# Tuning a nanobody against an AraC-type DNA-binding protein

The target is an AraC-type DNA-binding protein from Fodinibius.

Target sequence: MNKQRQLASIGEALSILQDEVCHIITVQYWAQAVGYECSKKFSNVFRNEFGKRPQPVLISFRTRKAIALVRKSNLSNYEIAQKLKLRNEKGLYQFVKEQTGHSPTAIQNMVASDYQRLQKRLCNKISE

Starting nanobody, numbered sequentially along the chain: EVQLVESGGGLVQAGGSLRLSCVASGIFFAGSPFAWYRQPPGNERDWVATIWGGGGSYADSVKGRFTVSRDNAKNTLYLQMNSLEPEDTATYYCWDILDNIWGQGTLVTVSS

Here is the predicted structure of the unmutated complex.
């Protein structure tokens, strides 16, 4: 009974992720939010629909949120880390650096043309 | 930065067709996932279709009647709507999902 009213279409998976990006931190949570009991079934259906594995896509959305908060919010790195459920400020630094090649401070201070180029590069990474 | 502008809405009789357009101004359109949503008067926003990678995904209520497509050379997303019903009356929005950018919407009114 409960599964029937909560099951969304796989076509909504990206929309749901974007709406809840600070809370959906694992593929299991993403599967649950879409209405799947089993993350393996979710991953298979997602791959069949979009041609991509969920994990890299999840990381890309989390990365986009992280750099947006670093660049446009008044939040400290500690507060951003808490919002994204990263361990601490060093966890945020490590995540952003690993995913973008730049520190949070570099992202914050980046000129607009370089930031736009970064966003395009990150988009291309998941489009393959 | 990406901006999205919908057009093509209007008044149409039941059984008719319309094609909506969404023009994106941005340099990474080709790889991004996009969606169409609609908001019926006085109601919540409903998912219509998603396009990314392969073909489109559709809500059950529009499957077989609506087709989403894209022209990457023109940075334009399309929604072809056939066999329109009064229940399809809504403001239609396109959404750049990855960048979380919404268009301002185009109104479709389907009369009996």
């Amino acid at each position: 009974m409960n599964k029937q009213r909560q099951l969304a279409s796989i076509g909504e998976a990206l929309s749901i992720l974007q709406d809840e990006v600070c809370h959906i931190i694992t593929v299991q949570y993403w599967a649950q939010a879409v209405g799947y009991e089993c993350s393996k079934k979710f991953s298979n259906v997602f791959r069949n629909e979009f041609g991509k594995r969920p994990q890299p896509v999840l990381i890309s959305f989390r990365t986009r949120k992280a750099i947006a908060l670093v660049r446009k919010s008044n939040l400290s790195n500690y507060e951003i880390a808490q919002k994204l459920k990263l361990r601490n400020e060093k966890g945020l630094y490590q995540f952003v650096k690993e995913q973008t090649g730049h520190s949070p401070t570099a992202i914050q201070n980046m000129v607009a043309s370089d930031y736009q180029r970064l966003q395009k590069r990150l988009c291309n990474k998941i489009s393959e | 930065e990406v901006q999205l502008v919908e057009s093509g809405g209007g008044l149409v009789q039941a059984g008719g067709s319309l094609r909506l357009s969404c023009v994106a101004s941005g340099i990474f359109f080709a790889g991004s996932p996009f969606a169409w949503y609609r908001q019926p008067p006085g109601n919540e926003r409903d998912w219509v279709a998603t396009i990314w990678g392969g073909g489109g995904s559709y809500a059950d209520s529009v499957k077989g009647r609506f087709t989403v497509s894209r022209d990457n050379a023109k940075n334009t997303l399309y929604l072809q709507m056939n066999s329109l019903e009064p229940e399809d009356t809504a403001t239609y929005y396109c959404w750049d999902i990855l960048d979380n950018i919404w268009g301002q919407g185009t109104l479709v009114t389907v009369s009996s």

All structures and all shifts in binding described here come from computation, and none has been checked by experiment.

## CDR2 and CDR3

Problem: The binder's Trp52, in CDR2, rests against target Leu14, Phe50, Lys52, Val57 and Ile126. What does the mutation Trp52 to Val do?

Solution: The variant is expected to be a weaker binder, so Trp stays. Of those partners, valine keeps only Leu14 and Phe50, and CDR1 loses contacts with target Cys123 and Ser127. Valine is probably too short for this largely hydrophobic patch.

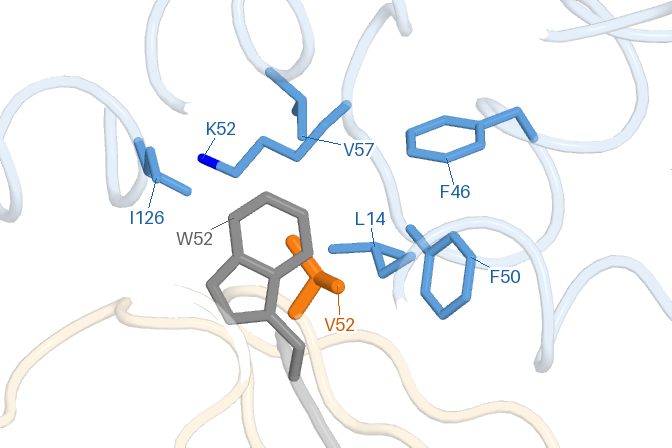
Trp52 to Val, with the old side chain gray, the new one orange, and target residues including Leu14 and Phe50 blue. These views use one predicted model apiece and draw its polar contacts as dashes; the discussion ignores those that don't recur across predictions.

Problem: The binder's Gly56 grazes target Glu49, while Leu98 in CDR3 lies against target Phe61, Arg64 and Cys123 and hydrogen-bonds through its backbone to Gln18. How do Gly56 to Asp and Leu98 to Ile fare together?

Solution: The calculation disfavors the pair, which is dropped. Isoleucine keeps leucine's contacts and adds target Ile126, while aspartate only skims Glu49. Repulsion between the acids or isoleucine's different branching could be responsible.

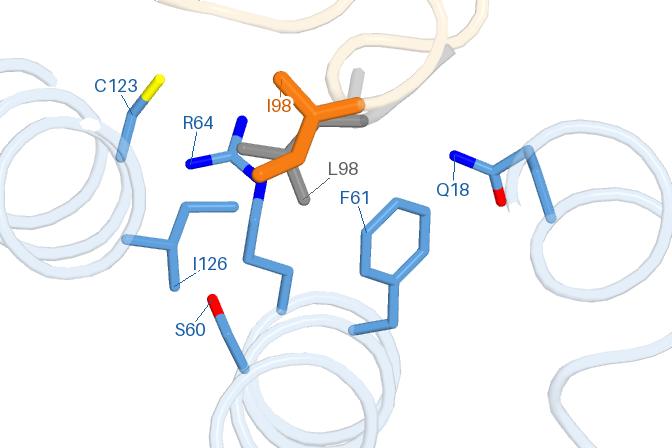
Leu98 to Ile, beside target Gln18, Phe61, Arg64 and Cys123.

Problem: Gly55, in the binder's CDR2, has no lasting contact with the target. What follows from Gly55 to Ser?

Solution: Predicted binding is essentially unchanged, and the working design keeps Gly. Serine merely brushes target Glu49, apparently too lightly to matter.

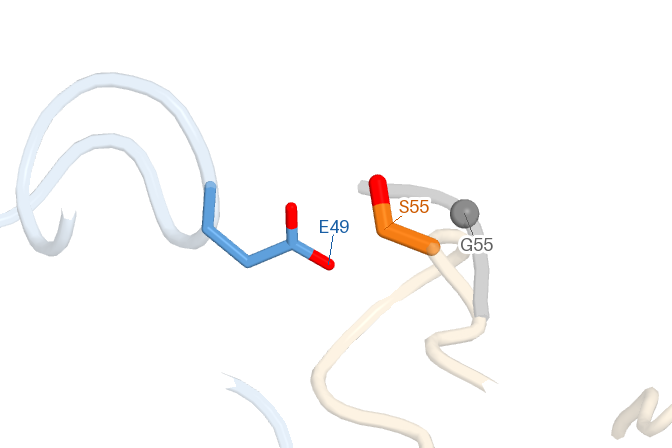
Gly55 to Ser, near target Glu49.

Problem: Ile97 in CDR3 meets target Leu14 and Phe61, and its backbone hydrogen-bonds to Gln18. What is the effect of Ile97 to Phe?

Solution: This step is strongly disfavored by the calculation, and Ile stays. Phenylalanine has the same partners, but binder Pro33 leaves target Leu14, framework Trp47 leaves target Glu12, and framework Tyr37 moves its hydrogen bond from target Ser15 to the Gly11 backbone. The bulky ring may push the neighboring interface out of place.

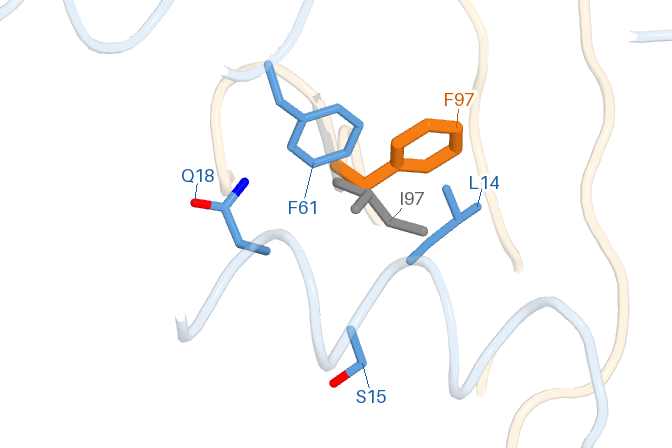
Ile97 to Phe, with target Leu14, Ser15, Gln18 and Phe61.

## The loops facing target Arg64 and Cys123

Problem: Phe28 in CDR1 leans on target Lys120 and Cys123. How does Phe28 to Gln compare?

Solution: The calculation finds little difference, so Phe remains. Glutamine holds both contacts and adds a hydrogen bond to target Asn124, suggesting that an aromatic ring is dispensable here.

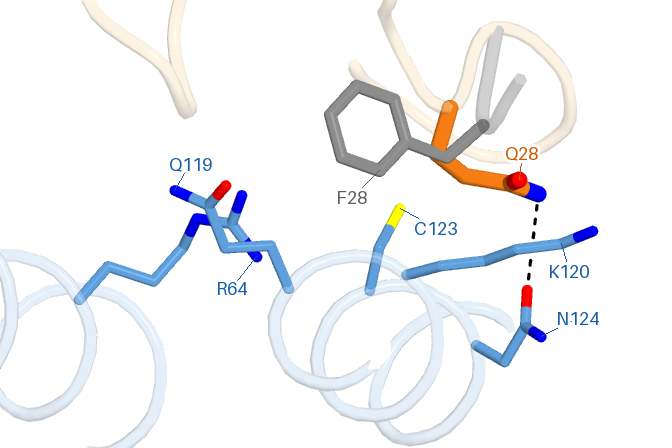
Phe28 to Gln, near target Lys120, Cys123 and Asn124.

Problem: The binder's Asp99 forms a salt bridge with target Arg64, and Gly55 has no steady partner. What happens with Gly55 to Ser plus Asp99 to Asn?

Solution: The result is expected to be a stronger binder, and both mutations enter the working design. Asn99 hydrogen-bonds to Arg64, Ser55 grazes target Glu49, and binder Trp52 gains target Phe46. Since Ser55 alone was neutral, the gain probably comes from Asn99 or the combination. An amide may engage arginine while shedding water more cheaply than a carboxylate.

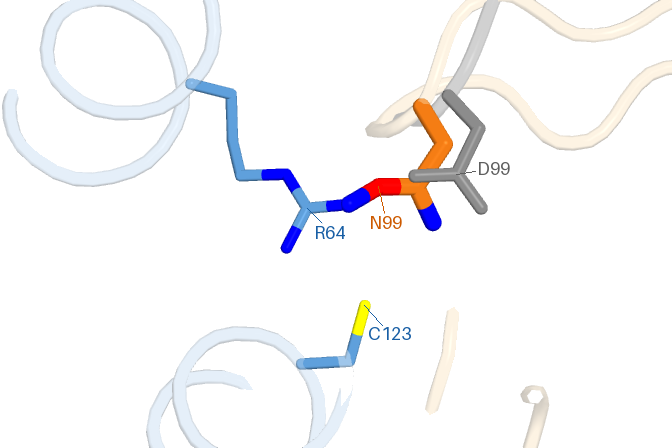
Asp99 to Asn, beside target Arg64 and Cys123.

Problem: The binder's Asn99 now hydrogen-bonds to target Arg64. What comes of Asn99 to Leu?

Solution: Weaker binding is predicted, so Asn is retained. Leucine makes only glancing contact with target Arg64 and Gln119, and binder Leu98 loses its backbone bond to target Gln18. The position seems to suit a polar group that can bond to the arginine.

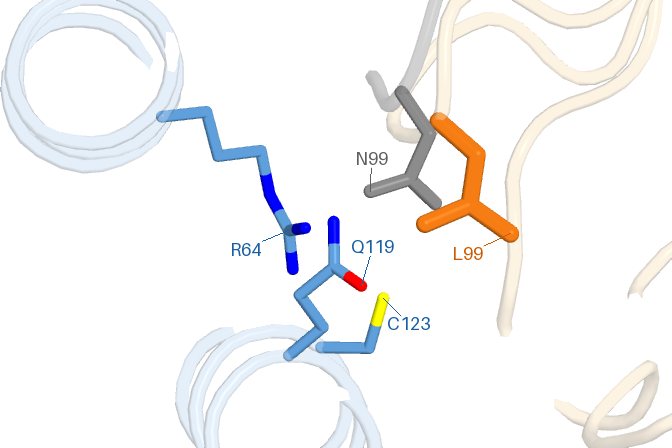
Asn99 to Leu, with target Arg64, Gln119 and Cys123.

Problem: In the working design, the Leu98 side chain nestles among target Phe61, Arg64, Cys123 and Ile126. What does Leu98 to Ser do?

Solution: The calculation disfavors it, and Leu stays. Serine preserves the backbone bond to target Gln18 but none of the packing, which suggests that filling this space matters.

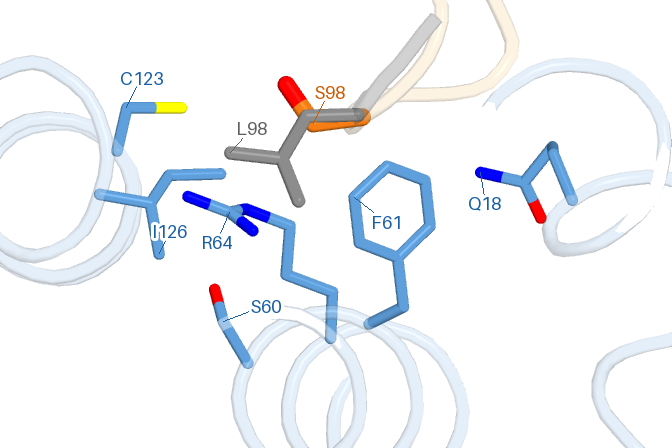
Leu98 to Ser, with target Gln18, Phe61, Arg64 and Ile126.

Problem: Leu98 occupies that same site, and binder Asn100 rests on target Gln18. How do Leu98 to Asn and Asn100 to Gln perform together?

Solution: This variant is expected to be a much weaker binder and is discarded. Asn98 hydrogen-bonds to target Arg64 and Gln100 to target Gln18, but position 98 loses Phe61 and Ile126, and binder Asn99 loses its bond to Arg64. The new polar contacts apparently cannot repay these losses, though neither mutation can be blamed alone.

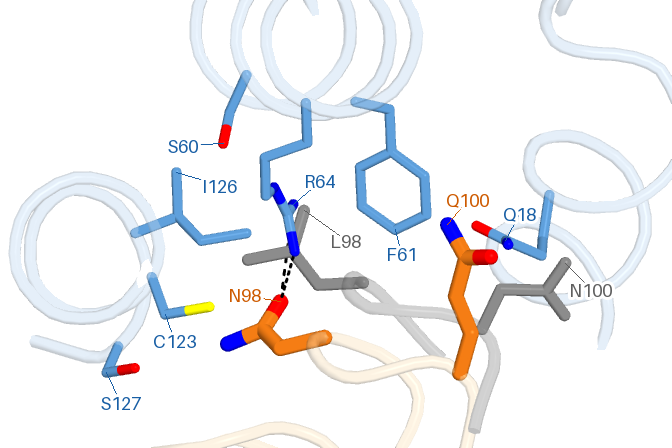
Leu98 to Asn and Asn100 to Gln, near target Gln18, Phe61 and Arg64.

## CDR1 and CDR2

Problem: The binder's Ile27 touches target Gln116, while Phe28 now has no persistent contact. What results from Ile27 to Leu with Phe28 to Leu?

Solution: Predicted binding holds about level, and neither is adopted. Leu27 lets go of Gln116 while Leu28 picks up target Lys120. These changes may cancel, or both may be minor.

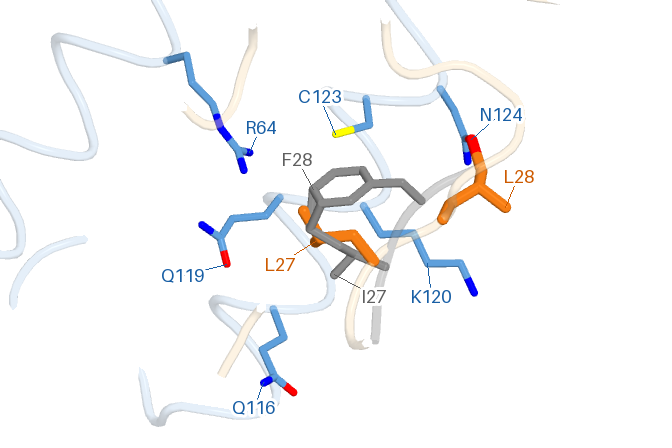
Ile27 to Leu and Phe28 to Leu, near target Gln116 and Lys120.

Problem: The binder's Trp52 currently spans target Leu14, Phe46, Phe50, Lys52, Val57 and Ile126. How does Trp52 to Leu fare?

Solution: The calculation strongly favors it, and Leu52 joins the working design. Leucine keeps only Leu14, Phe50 and Lys52, and binder Leu98 loses target Ile126. However, binder Pro33 gains target Phe61 and Ile126, and binder Thr50 gains target Phe50. Leucine may let its neighbors settle closer than tryptophan does while reaching farther than valine.

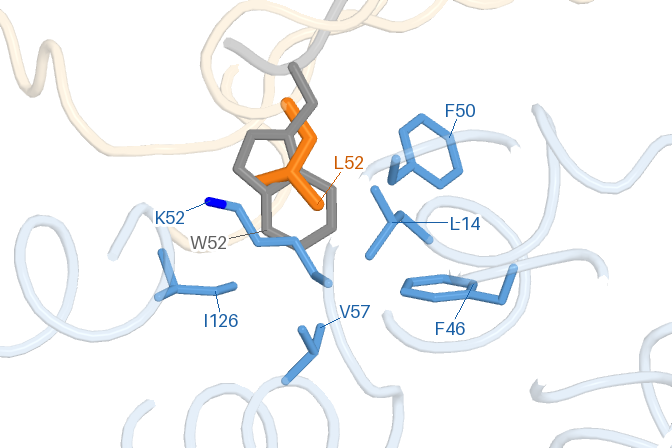
Trp52 to Leu, among target Leu14, Phe50, Lys52 and Ile126.

Problem: The binder's Phe29 lies along target Gln119, Lys120 and Cys123, and its Ser57 touches target Phe50 and hydrogen-bonds to Glu49. What do Phe29 to Ser and Ser57 to His bring?

Solution: A weaker binder is expected, so both are set aside. Ser29 hydrogen-bonds to target Cys123 and Asn124 but gives up Gln119 and Lys120. His57 reaches target Gly11 and bonds to the Glu49 backbone, while binder Ser55 loses its bond to the Phe50 backbone. Either lost aromatic packing or crowding in CDR2 could account for this.

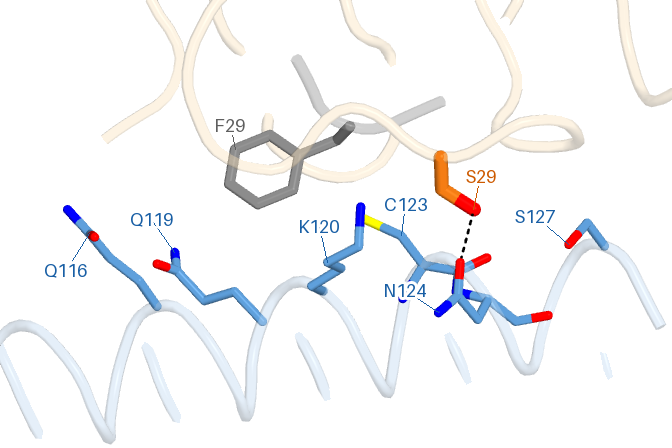
Phe29 to Ser, with target Gln119, Lys120, Cys123 and Asn124.

Problem: The binder's Ile27 still sits against target Gln116. Does Ile27 to Thr make a difference?

Solution: Hardly any is predicted, and Ile stays. Threonine makes the same contact, so a fully hydrophobic side chain seems unnecessary.

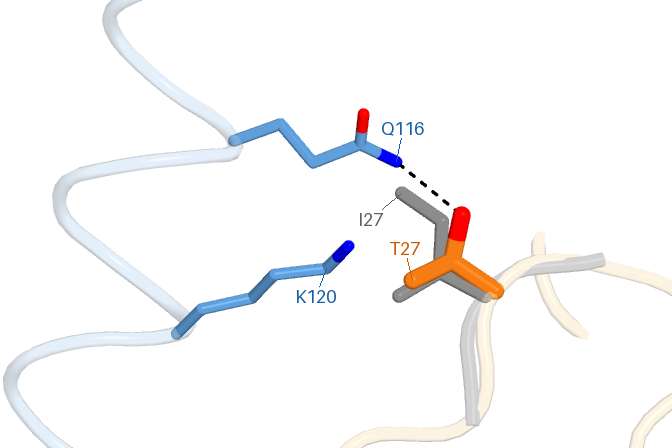
Ile27 to Thr, beside target Gln116 and Lys120.

Problem: The ring of binder Phe29 covers target Gln119, Lys120 and Cys123. What about Phe29 to Tyr?

Solution: The calculation has no clear preference, leaving Phe in place. Tyrosine keeps the packing and adds a hydrogen bond to Gln119, which may be worth little more than the bonds to water it replaces.

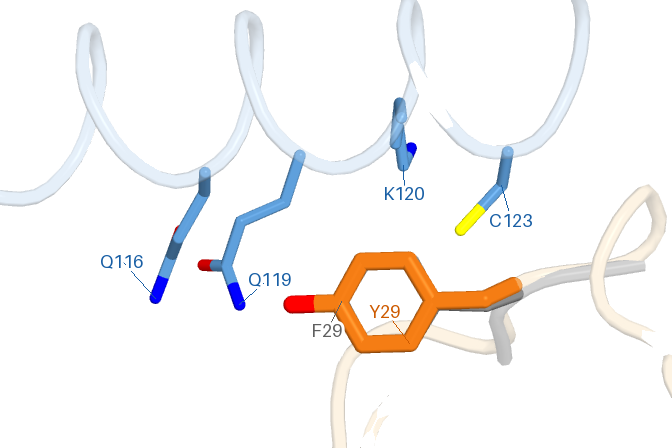
Phe29 to Tyr, with target Gln119, Lys120 and Cys123.

## The surface around target Leu14 and Phe61

Problem: The binder's Leu98 contacts target Phe61, Arg64 and Cys123, with its backbone bonded to Gln18. How does Leu98 to Tyr compare?

Solution: It is expected to bind about equally well, and Leu is kept. Tyrosine retains those contacts, adds target Leu122 and Ile126, and hydrogen-bonds to the target's Ser60 backbone. Losses elsewhere may offset this: binder Phe29 leaves Cys123, and binder Ser55 loses its bond to target Phe50.

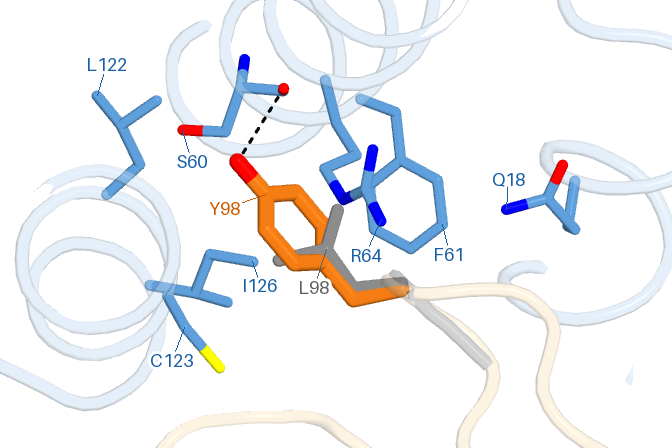
Leu98 to Tyr, among target Ser60, Phe61, Arg64 and Leu122.

Problem: The binder's Ile97 touches target Leu14, Gln18 and Phe61, its Leu98 touches target Phe61, Arg64 and Cys123, and both backbones bond to Gln18. What follows from Ile97 to Pro with Leu98 to Gln?

Solution: The step is heavily disfavored by the calculation and is not kept. Both backbone bonds vanish, although Pro97 still meets Leu14 and Phe61. Gln98 bonds to target Ser60 but loses Cys123. Proline lacks a backbone NH and may distort the loop, but its effect cannot be separated from glutamine's.

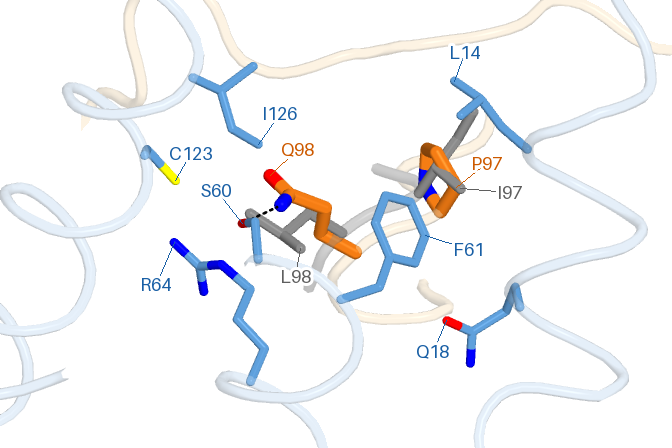
Ile97 to Pro and Leu98 to Gln, near target Gln18, Ser60 and Phe61.

Problem: The binder's Leu52, in CDR2, presses against target Leu14, Phe50 and Lys52. What does Leu52 to Val do?

Solution: Much weaker binding is predicted, so Leu stays. Valine reaches only Phe50, and binder Pro33 loses target Phe61. As in the earlier valine step, the side chain looks too short.

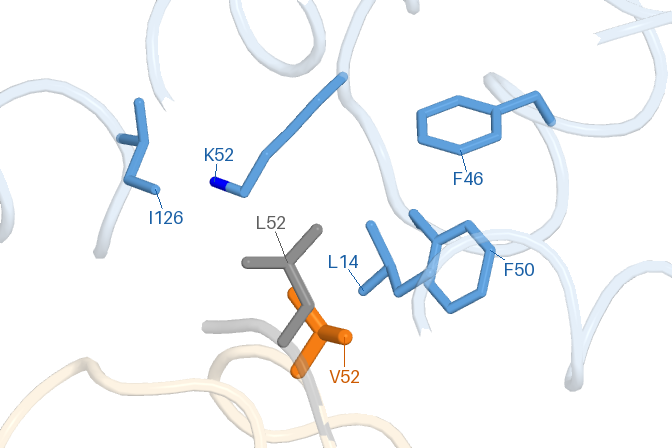
Leu52 to Val, with target Leu14, Phe50 and Lys52.

## The whole interface

The best design overall carries Trp52 to Leu, Gly55 to Ser and Asp99 to Asn. It is expected to be a much stronger binder than the starting nanobody, and its interface is modelled with confidence.

Final sequence: EVQLVESGGGLVQAGGSLRLSCVASGIFFAGSPFAWYRQPPGNERDWVATILGGSGSYADSVKGRFTVSRDNAKNTLYLQMNSLEPEDTATYYCWDILNNIWGQGTLVTVSS

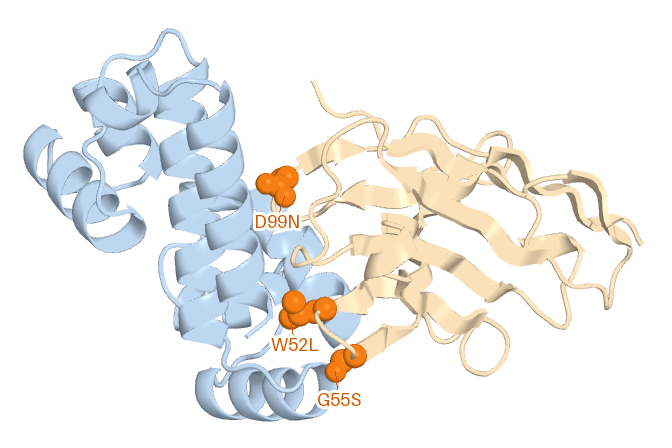
The final complex, with the target pale blue, the binder pale orange, and side chains that differ from the start as orange spheres.

The predictions favor well-fitted hydrophobic side chains against target Leu14, Phe50 and Phe61. On the binder, that means leucine at 52, isoleucine at 97, and leucine or tyrosine at 98, with the CDR3 backbone bonded to target Gln18. They also favor a neutral amide at 99 facing target Arg64, in a design carrying Ser55. Binder Pro33, Tyr37, Trp47, Thr50 and Trp95 supply further contacts but were never varied. CDR1 appears more tolerant, accepting polar residues at 27 or 28 and either phenylalanine or tyrosine at 29.

The calculations argue against valine at 52, phenylalanine at 97, a small polar residue at 98 and leucine at 99. Extra hydrogen bonds are no assurance of better predicted binding, particularly when they come at the expense of packing.